Student: The target is a phosphopantetheine-binding protein from Roseobacter: MNHAHPAERSSDHLVDTAVARVCASVGLAPVKSNDTSLADHGLPSLQMAHLVLTLEELIGAEFTEDELALAHWRSPARIKAMLAQRMPPAALSDPHEENDPKGF

The starting nanobody, numbered sequentially like the target, is: EVQLVESGGGLVQPGGSLRLSCTTSTSISNMKLMGWYRQAPGKQRELVASILRGGRKMYADSMKGRFTISRDNARNTVFLEMNNLTTEDTAVYYCNAMLRKSRYGFVQYWGQGTQVTVSS

Predicted complex (target, then binder):
Amino acid sequence: MNHAHPAERSSDHLVDTAVARVCASVGLAPVKSNDTSLADHGLPSLQMAHLVLTLEELIGAEFTEDELALAHWRSPARIKAMLAQRMPPAALSDPHEENDPKGF
Amino acid sequence: EVQLVESGGGLVQPGGSLRLSCTTSTSISNMKLMGWYRQAPGKQRELVASILRGGRKMYADSMKGRFTISRDNARNTVFLEMNNLTTEDTAVYYCNAMLRKSRYGFVQYWGQGTQVTVSS
């Protein structure tokens, strides 16, 4: 059985799905790189609300106003980084790392 | 079938203020998002501000602090308060609404636009 990493890979895939869906809706080619500026790709600020709503629906959760700052939405890499901070699976799979003795 | 009617545009001096209104033909509590966009001569239409269901707000970086989006559900109206206007704010301002369409994600509706001209 092959499953994607629960949160990080699921959220990365959902970002890619959302970006591809919005690009297709306006006749743009798929984005090829996580570092691509969405504006330079031809996805102007006109479509940012569409992208936000599409991704909220895919993740089943609403973004906070901090997460809605447009700097987070300029590239797939920035969106993925923002989303990973929201519910990082590494933090969930590693409940604690406190094993330093006093006097360290 | 959703109709959006903008009002409140006009001619204003630099440093002045305007308040735009957008009234909908249906309840705005059913909208996923309403927002304001603008298109200056020779430029692409760009986001100014959006207000999402639940009242969360999104602003273009250059508008934050000068423009305020708000809504009045009882009047089915969304507002854009614009302060400290400059000639660079001259544009046609469009109201936008996005609704969930069950098979195709979201559908957008646009108003006809209202002209804002900032000129001495």

Tutor: Every structure and binding effect here is computed rather than measured.

Student: The first trial changes binder Arg53 to Ser, Met58 to Pro and Met98 to Arg. Arg53 grazes target Glu62, Met58 rests against target Ala49, Leu68 and Leu70, and Met98 against target Ala49, His50 and Leu53. Is this a worse binder?

Tutor: Yes, it is predicted to bind far worse, with no reliable pose. Proline and a charged side chain probably suit this largely hydrophobic surface poorly. The parent sequence, our best so far, changes only when a trial beats it.

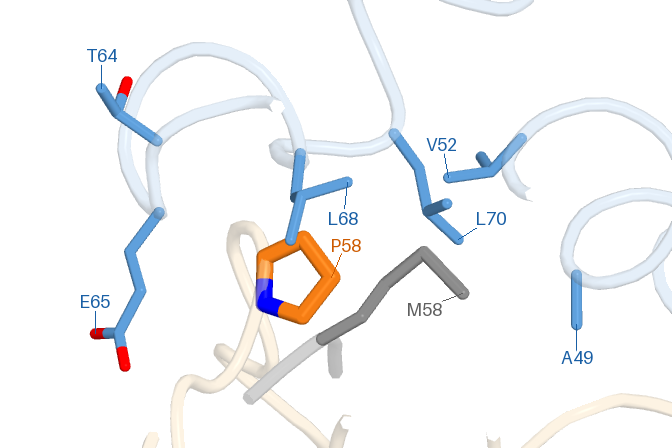
Met58 to Pro, overlaid on the earlier pose, with the old side chain gray, the new orange, and target residues including Ala49, Leu68 and Leu70 blue. Dashes in these pictures mark polar contacts in a single prediction; the text goes by what most predictions agree on, which may be fewer bonds.

Student: Binder Gly55 and Tyr59 skim target Glu65 and Leu70 respectively, and Arg100 salt-bridges target Glu57. After Gly55 to Glu, Tyr59 to His and Arg100 to Leu, is binding more or less avid?

Tutor: Apparently neither; predicted binding looks unchanged. Leu100 still lies against target Glu57, suggesting that the salt bridge is dispensable.

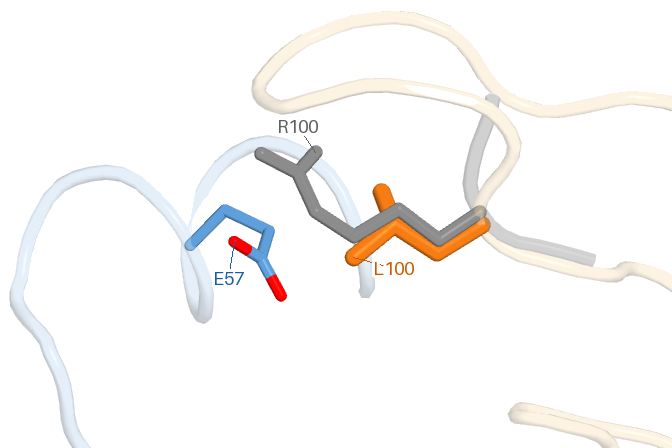
Arg100 to Leu beside target Glu57.

Student: Binder Leu52 touches target Leu68, and Lys57 makes a backbone hydrogen bond to target Glu65. Is the variant with Leu52 to Phe and Lys57 to Arg the better binder?

Tutor: Yes, predicted better, so both mutations enter the parent sequence. Phe52 reaches target Val52 and Leu53 as well as Leu68, while Arg57 adds a salt bridge to target Glu65. Fuller hydrophobic coverage and charge pairing may both help.

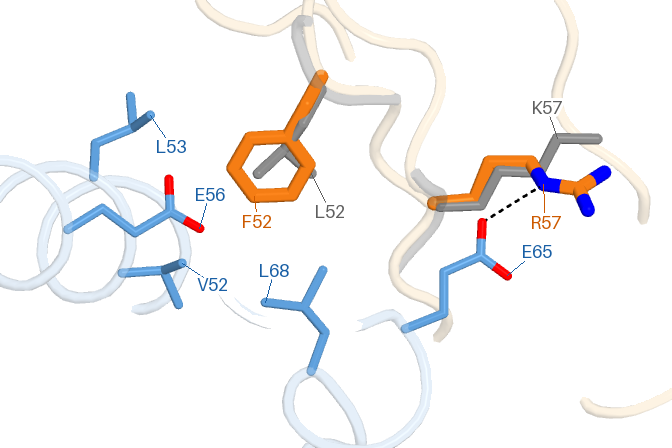
Leu52 to Phe and Lys57 to Arg with target Val52, Leu53, Glu65 and Leu68.

Student: Binder Arg56 salt-bridges target Glu56 and Glu62 and hydrogen-bonds to the target's Phe63 backbone. Would Arg56 to Asn, with Phe52 to Asp and Arg57 to Tyr at the sites just described, be a step backward?

Tutor: Yes, predicted binding worsens greatly, and no convincing pose emerges. Aspartate is plausibly a poor partner for the hydrophobic patch under Phe52, though both arginines are also gone.

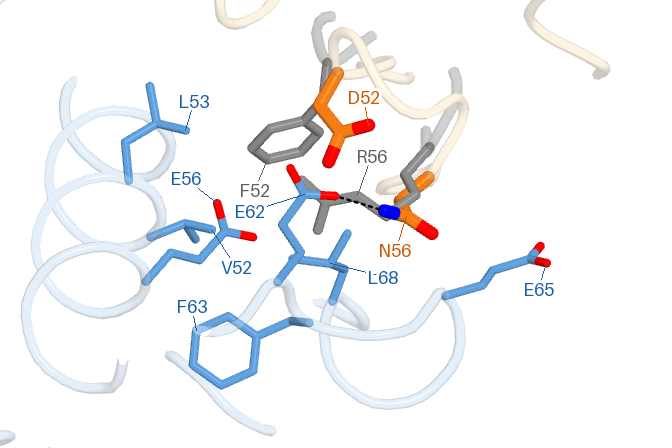
Arg56 to Asn and Phe52 to Asp with target Val52, Leu53, Glu56 and Glu62.

Student: Binder Arg56, Arg57 and Arg100 all pair with target glutamates. Does binding rise after Arg56 to Lys, Arg57 to Leu and Arg100 to Asn?

Tutor: No, it is predicted to fall. Lys56 keeps the bridge to target Glu62, but those to target Glu56, Glu65 and Glu57 disappear, and binder Met58 leaves target Leu68. The losses may add up.

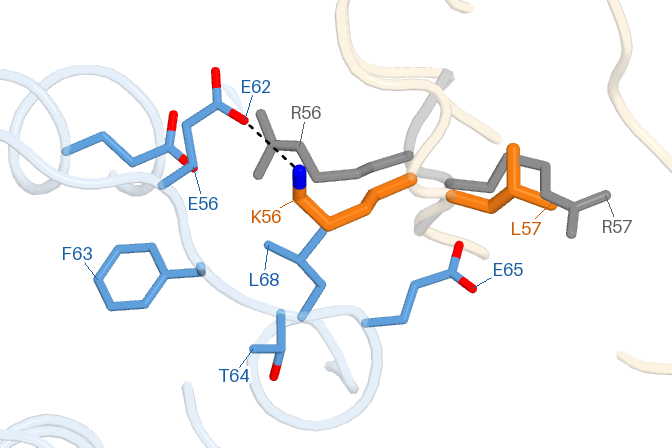
Arg56 to Lys and Arg57 to Leu with target Glu56, Glu62 and Glu65.

Student: Binder Met58 sits against target Ala49, Leu68 and Leu70, and Phe106 against target His50. Do Met58 to Trp and Phe106 to His make a worse binder?

Tutor: Yes, it is predicted to bind worse. Yet Trp58 adds target Met48 and Val52, and His106 hydrogen-bonds to target Glu57, so the contacts do not explain the decline.

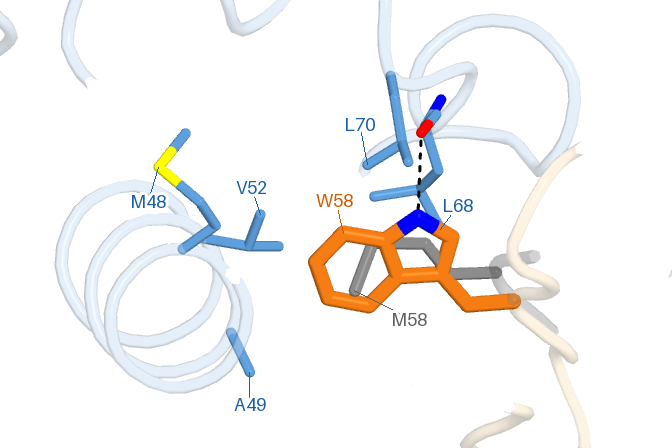
Met58 to Trp among target Met48, Ala49, Val52, Leu68 and Leu70.

Student: Take Arg56 to Lys, at the bridges to target Glu56 and Glu62, with Tyr59 to Glu, at the fringe of target Leu70. Does it bind more or less avidly?

Tutor: Less avidly, the prediction suggests. Lys56 bridges only target Glu62, and Glu59 remains peripheral. Extra negative charge may be unwelcome near this acidic surface, but neither mutation is isolated.

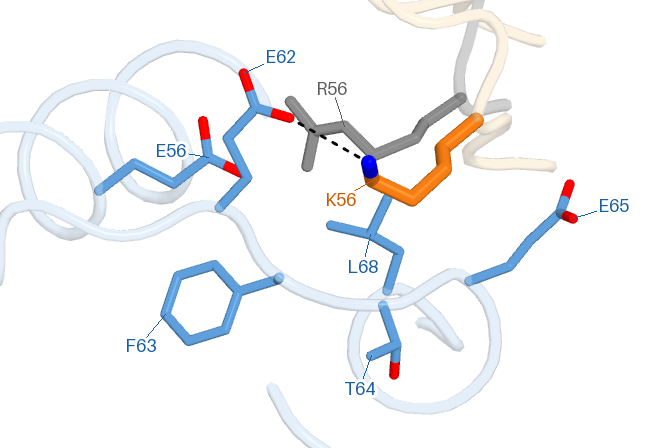
Arg56 to Lys with target Glu56, Glu62, Phe63 and Thr64.

Student: Binder Arg57 pairs with target Glu65, Phe106 meets target His50, and Gln108 brushes target Leu46 and Gln47. Is the variant with Arg57 to Tyr, Phe106 to Gln and Gln108 to Tyr better?

Tutor: No, predicted far worse. Tyr108 hydrogen-bonds to target Gln47 and Gln106 still meets target His50, but the salt bridges to target Glu65 and Glu57 vanish. Losing these together with the ring at 106 may be responsible.

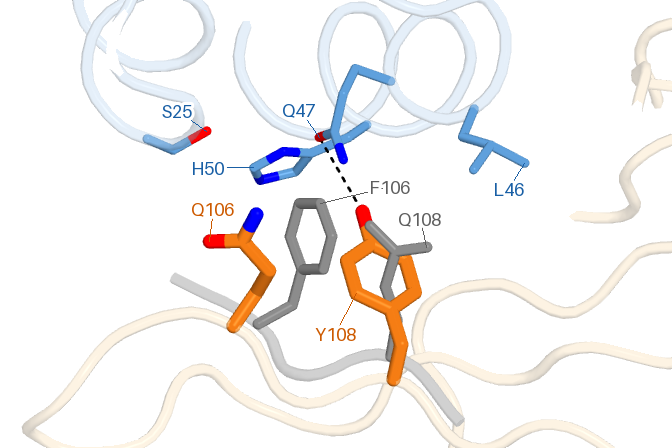
Phe106 to Gln and Gln108 to Tyr with target Leu46, Gln47 and His50.

Student: Binder Phe52 covers the target's hydrophobic patch, while Arg56 and Arg100 pair with its glutamates. Would Phe52 to Leu, Arg56 to Val and Arg100 to Tyr be a step backward?

Tutor: Yes, computed binding worsens sharply, leaving no trustworthy pose. The starting design has a pose with Leu52, so that reversal alone is unlikely to explain it.

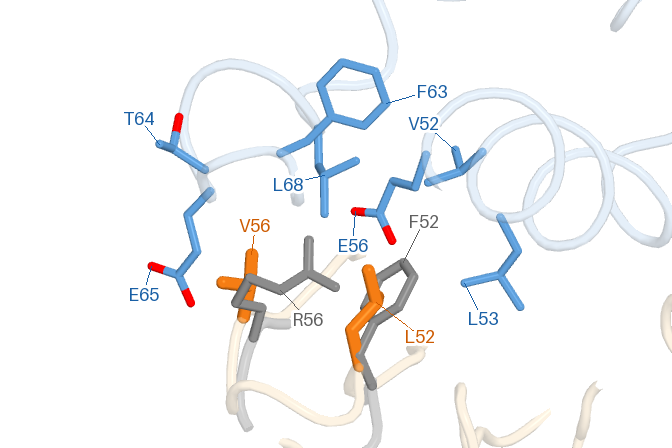
Arg56 to Val and Phe52 to Leu with target Val52, Leu53, Glu56 and Leu68.

Student: With binder Arg57 on target Glu65 and Phe106 on target His50, does binding rise after Arg57 to Gly and Phe106 to Lys?

Tutor: No, modelled binding falls. Gly57 keeps the backbone hydrogen bond but cannot form a salt bridge, and Lys106 only grazes target Thr54. Either lost side-chain contact could matter.

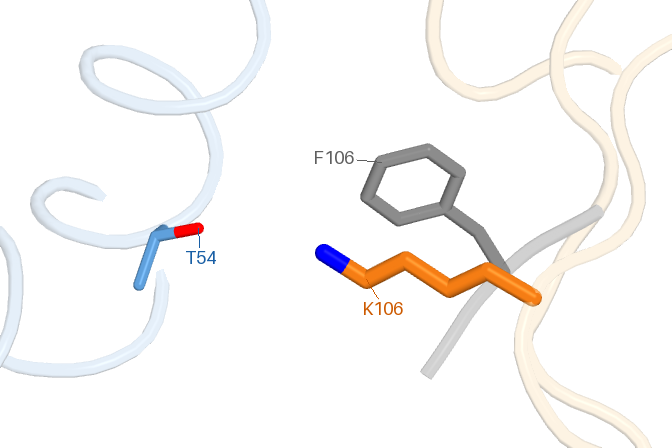
Phe106 to Lys near target Thr54, with the old binder overlaid on the new pose.

Student: Binder Ser50 lightly contacts target Ala49, and Phe106 again starts on target His50. Is the binder worse after Ser50 to His and Phe106 to Leu?

Tutor: Yes, it is expected to bind worse. The new histidine stays marginal, while Leu106 touches target His50 and Leu53. The contacts offer no clear cause, though position 106 may prefer a six-membered ring.

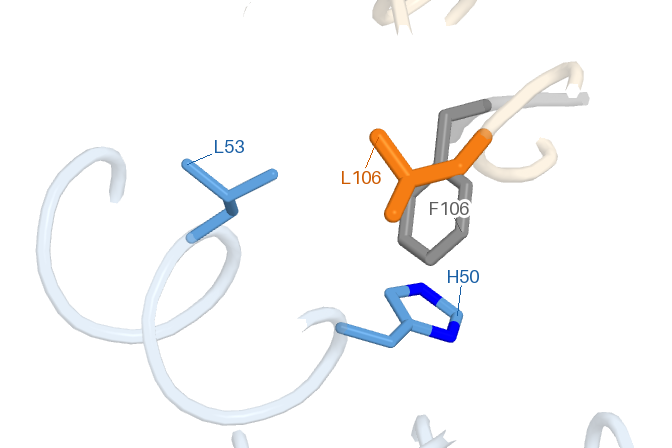
Phe106 to Leu against target His50 and Leu53.

Student: Binder Tyr104 has no lasting contact, Phe106 meets target His50, and Gln108 skims target Leu46 and Gln47. After Tyr104 to Leu, Phe106 to Tyr and Gln108 to Asp, is binding more or less avid?

Tutor: More avid, by prediction, and all three join the parent sequence. Leu104 stays free, Tyr106 leans on target Leu53, and Asp108 touches target Leu46 and hydrogen-bonds to target His50. The gain plausibly comes from these last two mutations.

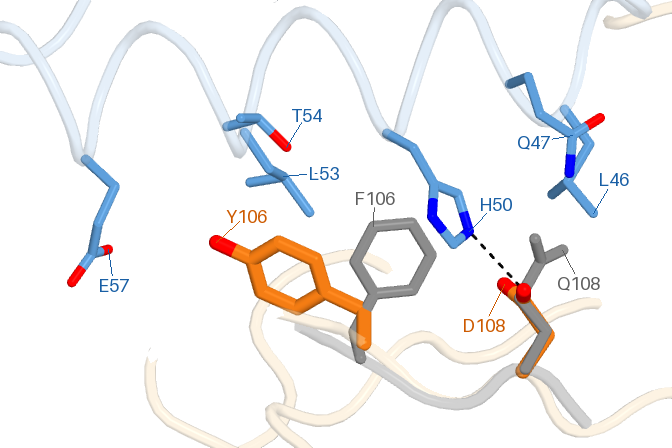
Phe106 to Tyr and Gln108 to Asp with target Leu46, His50 and Leu53.

Student: Binder Phe52 covers target Val52, Leu53 and Leu68, Gly55 brushes target Glu65, and Leu104 is free. Is the variant with Phe52 to Trp, Gly55 to Arg and Leu104 to Ile better?

Tutor: No, predicted far worse. The mutated positions keep the same contacts, but binder Met58 loses target Ala49. Tryptophan may crowd the patch, though the contacts leave so large a drop unexplained.

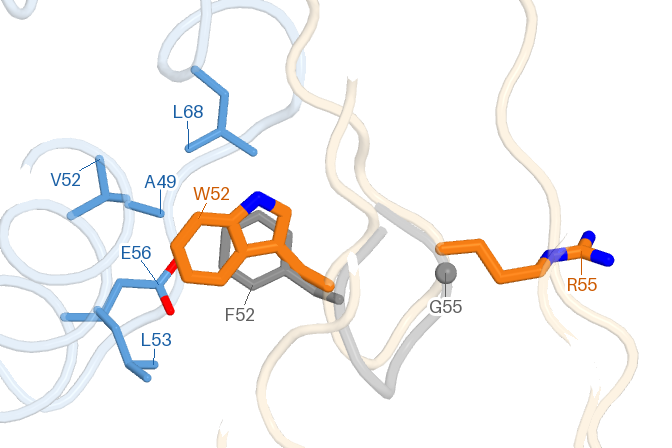
Phe52 to Trp and Gly55 to Arg with target Ala49, Val52, Leu53 and Leu68.

Student: Binder Met98 touches target Leu46, Ala49, His50 and Leu53, while Arg103 has no stable partner. Would Met98 to Ile and Arg103 to Tyr be a step backward?

Tutor: No, a predicted step forward, and both are kept. Ile98 retains target His50 and Leu53, Tyr103 lies against target Glu57, and binder Leu104 gains backbone hydrogen bonds to target Arg21 and Glu57. Together the mutations may seat this loop, CDR3, more snugly.

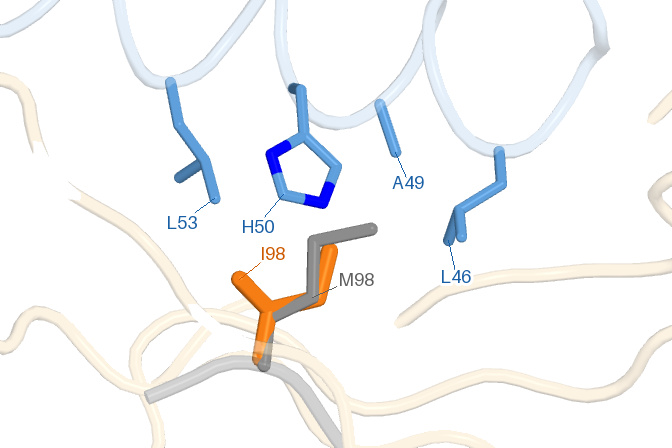
Met98 to Ile with target Leu46, Ala49, His50 and Leu53.

Student: Binder Arg56 bridges target Glu56 and Glu62, while Gly105 makes no persistent contact. Does binding rise after Arg56 to Ala and Gly105 to Asn?

Tutor: No, predicted binding stays flat. Ala56 gives up both bridges, and Asn105 just reaches target Arg21. New packing of binder Phe52 against target Glu56, and binder Arg57 against target Glu65, may compensate.

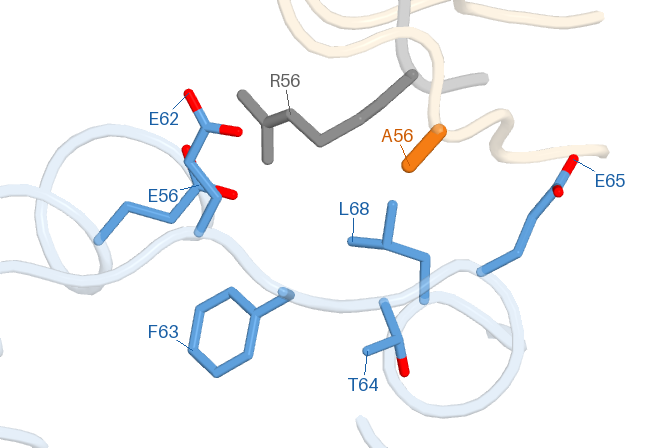
Arg56 to Ala with target Glu56, Glu62, Phe63 and Glu65.

Student: Neither Ile28 nor Gly105 of the binder holds onto the target. Is it worse after Ile28 to Leu and Gly105 to Asn?

Tutor: No, it is predicted to bind about the same. Leu28 stays free and Asn105 only skims target Arg21, so the interface probably changes little.

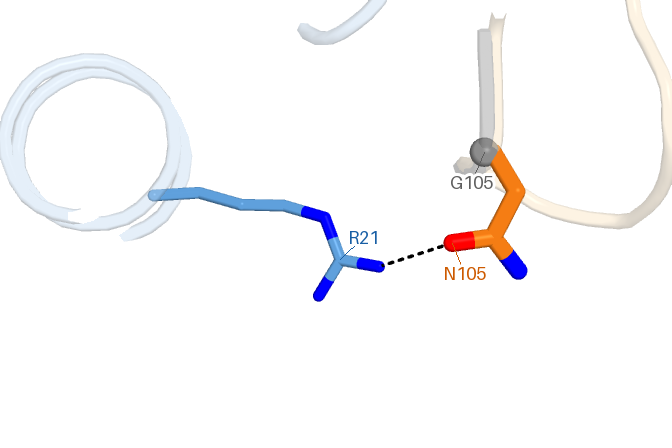
Gly105 to Asn near target Arg21.

Student: Binder Phe52 covers the hydrophobic patch, Asn96 grazes target Leu46, and Arg100 pairs with target Glu57. After Phe52 to Thr, Asn96 to Gly and Arg100 to His, is binding more or less avid?

Tutor: Far less avid, it seems from the prediction, with no dependable pose. Threonine is probably too small and polar for the patch, and glycine may loosen the base of CDR3.

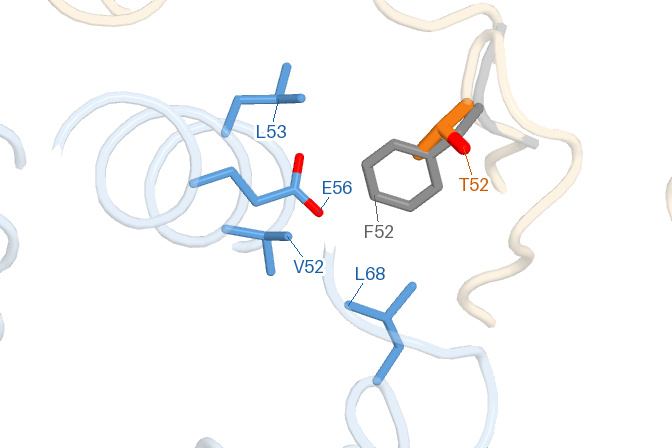
Phe52 to Thr with target Val52, Leu53 and Leu68.

Student: Binder Arg56 and Arg100 bridge target glutamates, and Tyr106 hydrogen-bonds to target Glu57 and the target's Leu53 backbone. Is the variant with Arg56 to Ala, Arg100 to Ala and Tyr106 to Phe better?

Tutor: No, predicted comparable. Those polar links disappear, but Phe106 rests against target Leu53, Thr54 and Glu57, suggesting that the ring matters more than its hydroxyl.

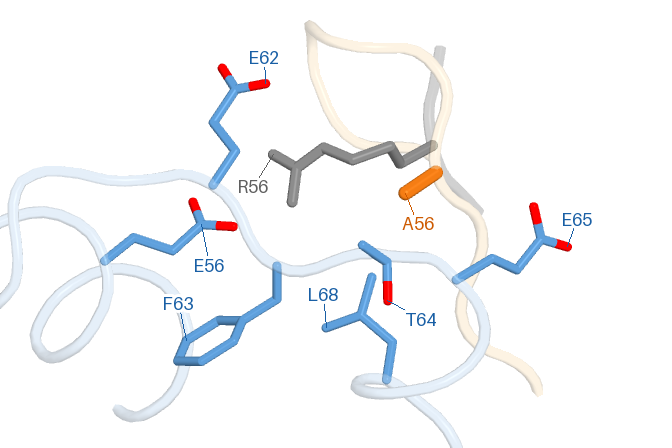
Arg56 to Ala near target Glu56, Glu62 and Glu65.

Student: Binder Ile98 touches target His50 and Leu53, Arg100 target Glu57, and Tyr106 target Leu53 and Glu57. Would Ile98 to Pro, Arg100 to Met and Tyr106 to Asp be a step backward?

Tutor: Yes, modelled binding worsens greatly. Pro98 keeps only target His50, Met100 and Asp106 disengage, and binder Tyr103 and Leu104 lose target Glu57 and Arg21 respectively. Proline may distort the loop, and target Glu57 may repel the aspartate.

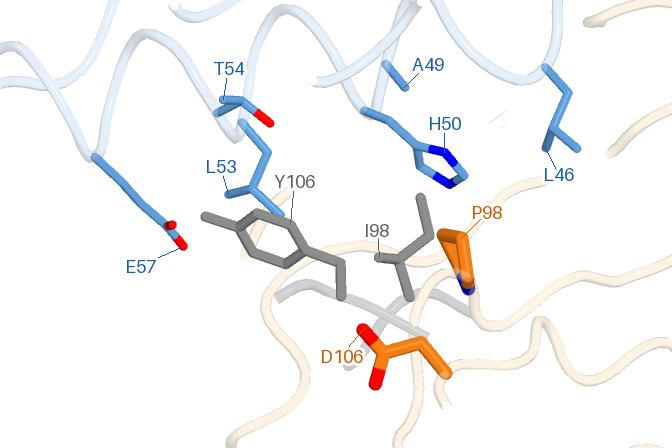
Ile98 to Pro and Tyr106 to Asp with target His50, Leu53 and Glu57.

Student: Which design is best overall?

Tutor: The one carrying Leu52 to Phe, Lys57 to Arg, Met98 to Ile, Arg103 to Tyr, Tyr104 to Leu, Phe106 to Tyr and Gln108 to Asp. Its interface is confidently modelled, and it is predicted to bind far better than the start: EVQLVESGGGLVQPGGSLRLSCTTSTSISNMKLMGWYRQAPGKQRELVASIFRGGRRMYADSMKGRFTISRDNARNTVFLEMNNLTTEDTAVYYCNAILRKSYLGYVDYWGQGTQVTVSS

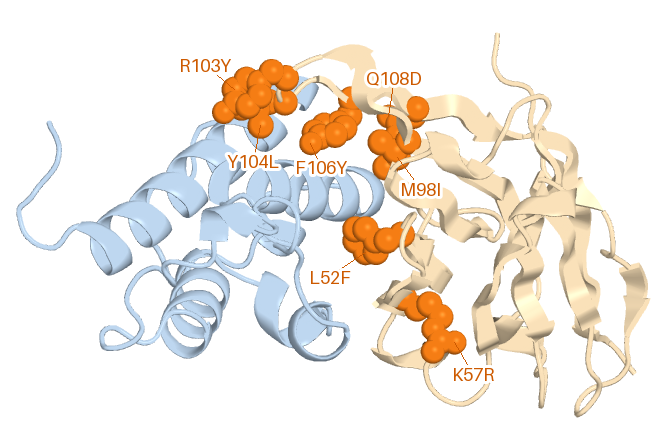
The final complex, with the target pale blue, the binder pale orange and the mutated side chains as orange spheres.

Student: What does this target want from a binder?

Tutor: The predictions favor a hydrophobic center with polar partners around it. In the binder's CDR2, that means Phe52 over target Val52, Leu53 and Leu68, flexible Met58 on target Leu68 and Leu70, and positive Arg57 at target Glu65. In CDR3, they favor hydrophobic Ile98 on target His50 and Leu53, Tyr or Phe at 106 on target Leu53, Asp108 at target His50, and Tyr103 and the Leu104 backbone around target Glu57 and Arg21. Binder Tyr37 and Trp110 cover target Leu46 but go untested.

The salt bridges of binder Arg56 and Arg100 look dispensable in the best design. The predictions disfavor variants with small polar residues or tryptophan at 52, proline at 58 or 98, no arginine at 57, or anything tried at 106 besides Phe and Tyr. Since every trial combines mutations, these preferences remain inferences.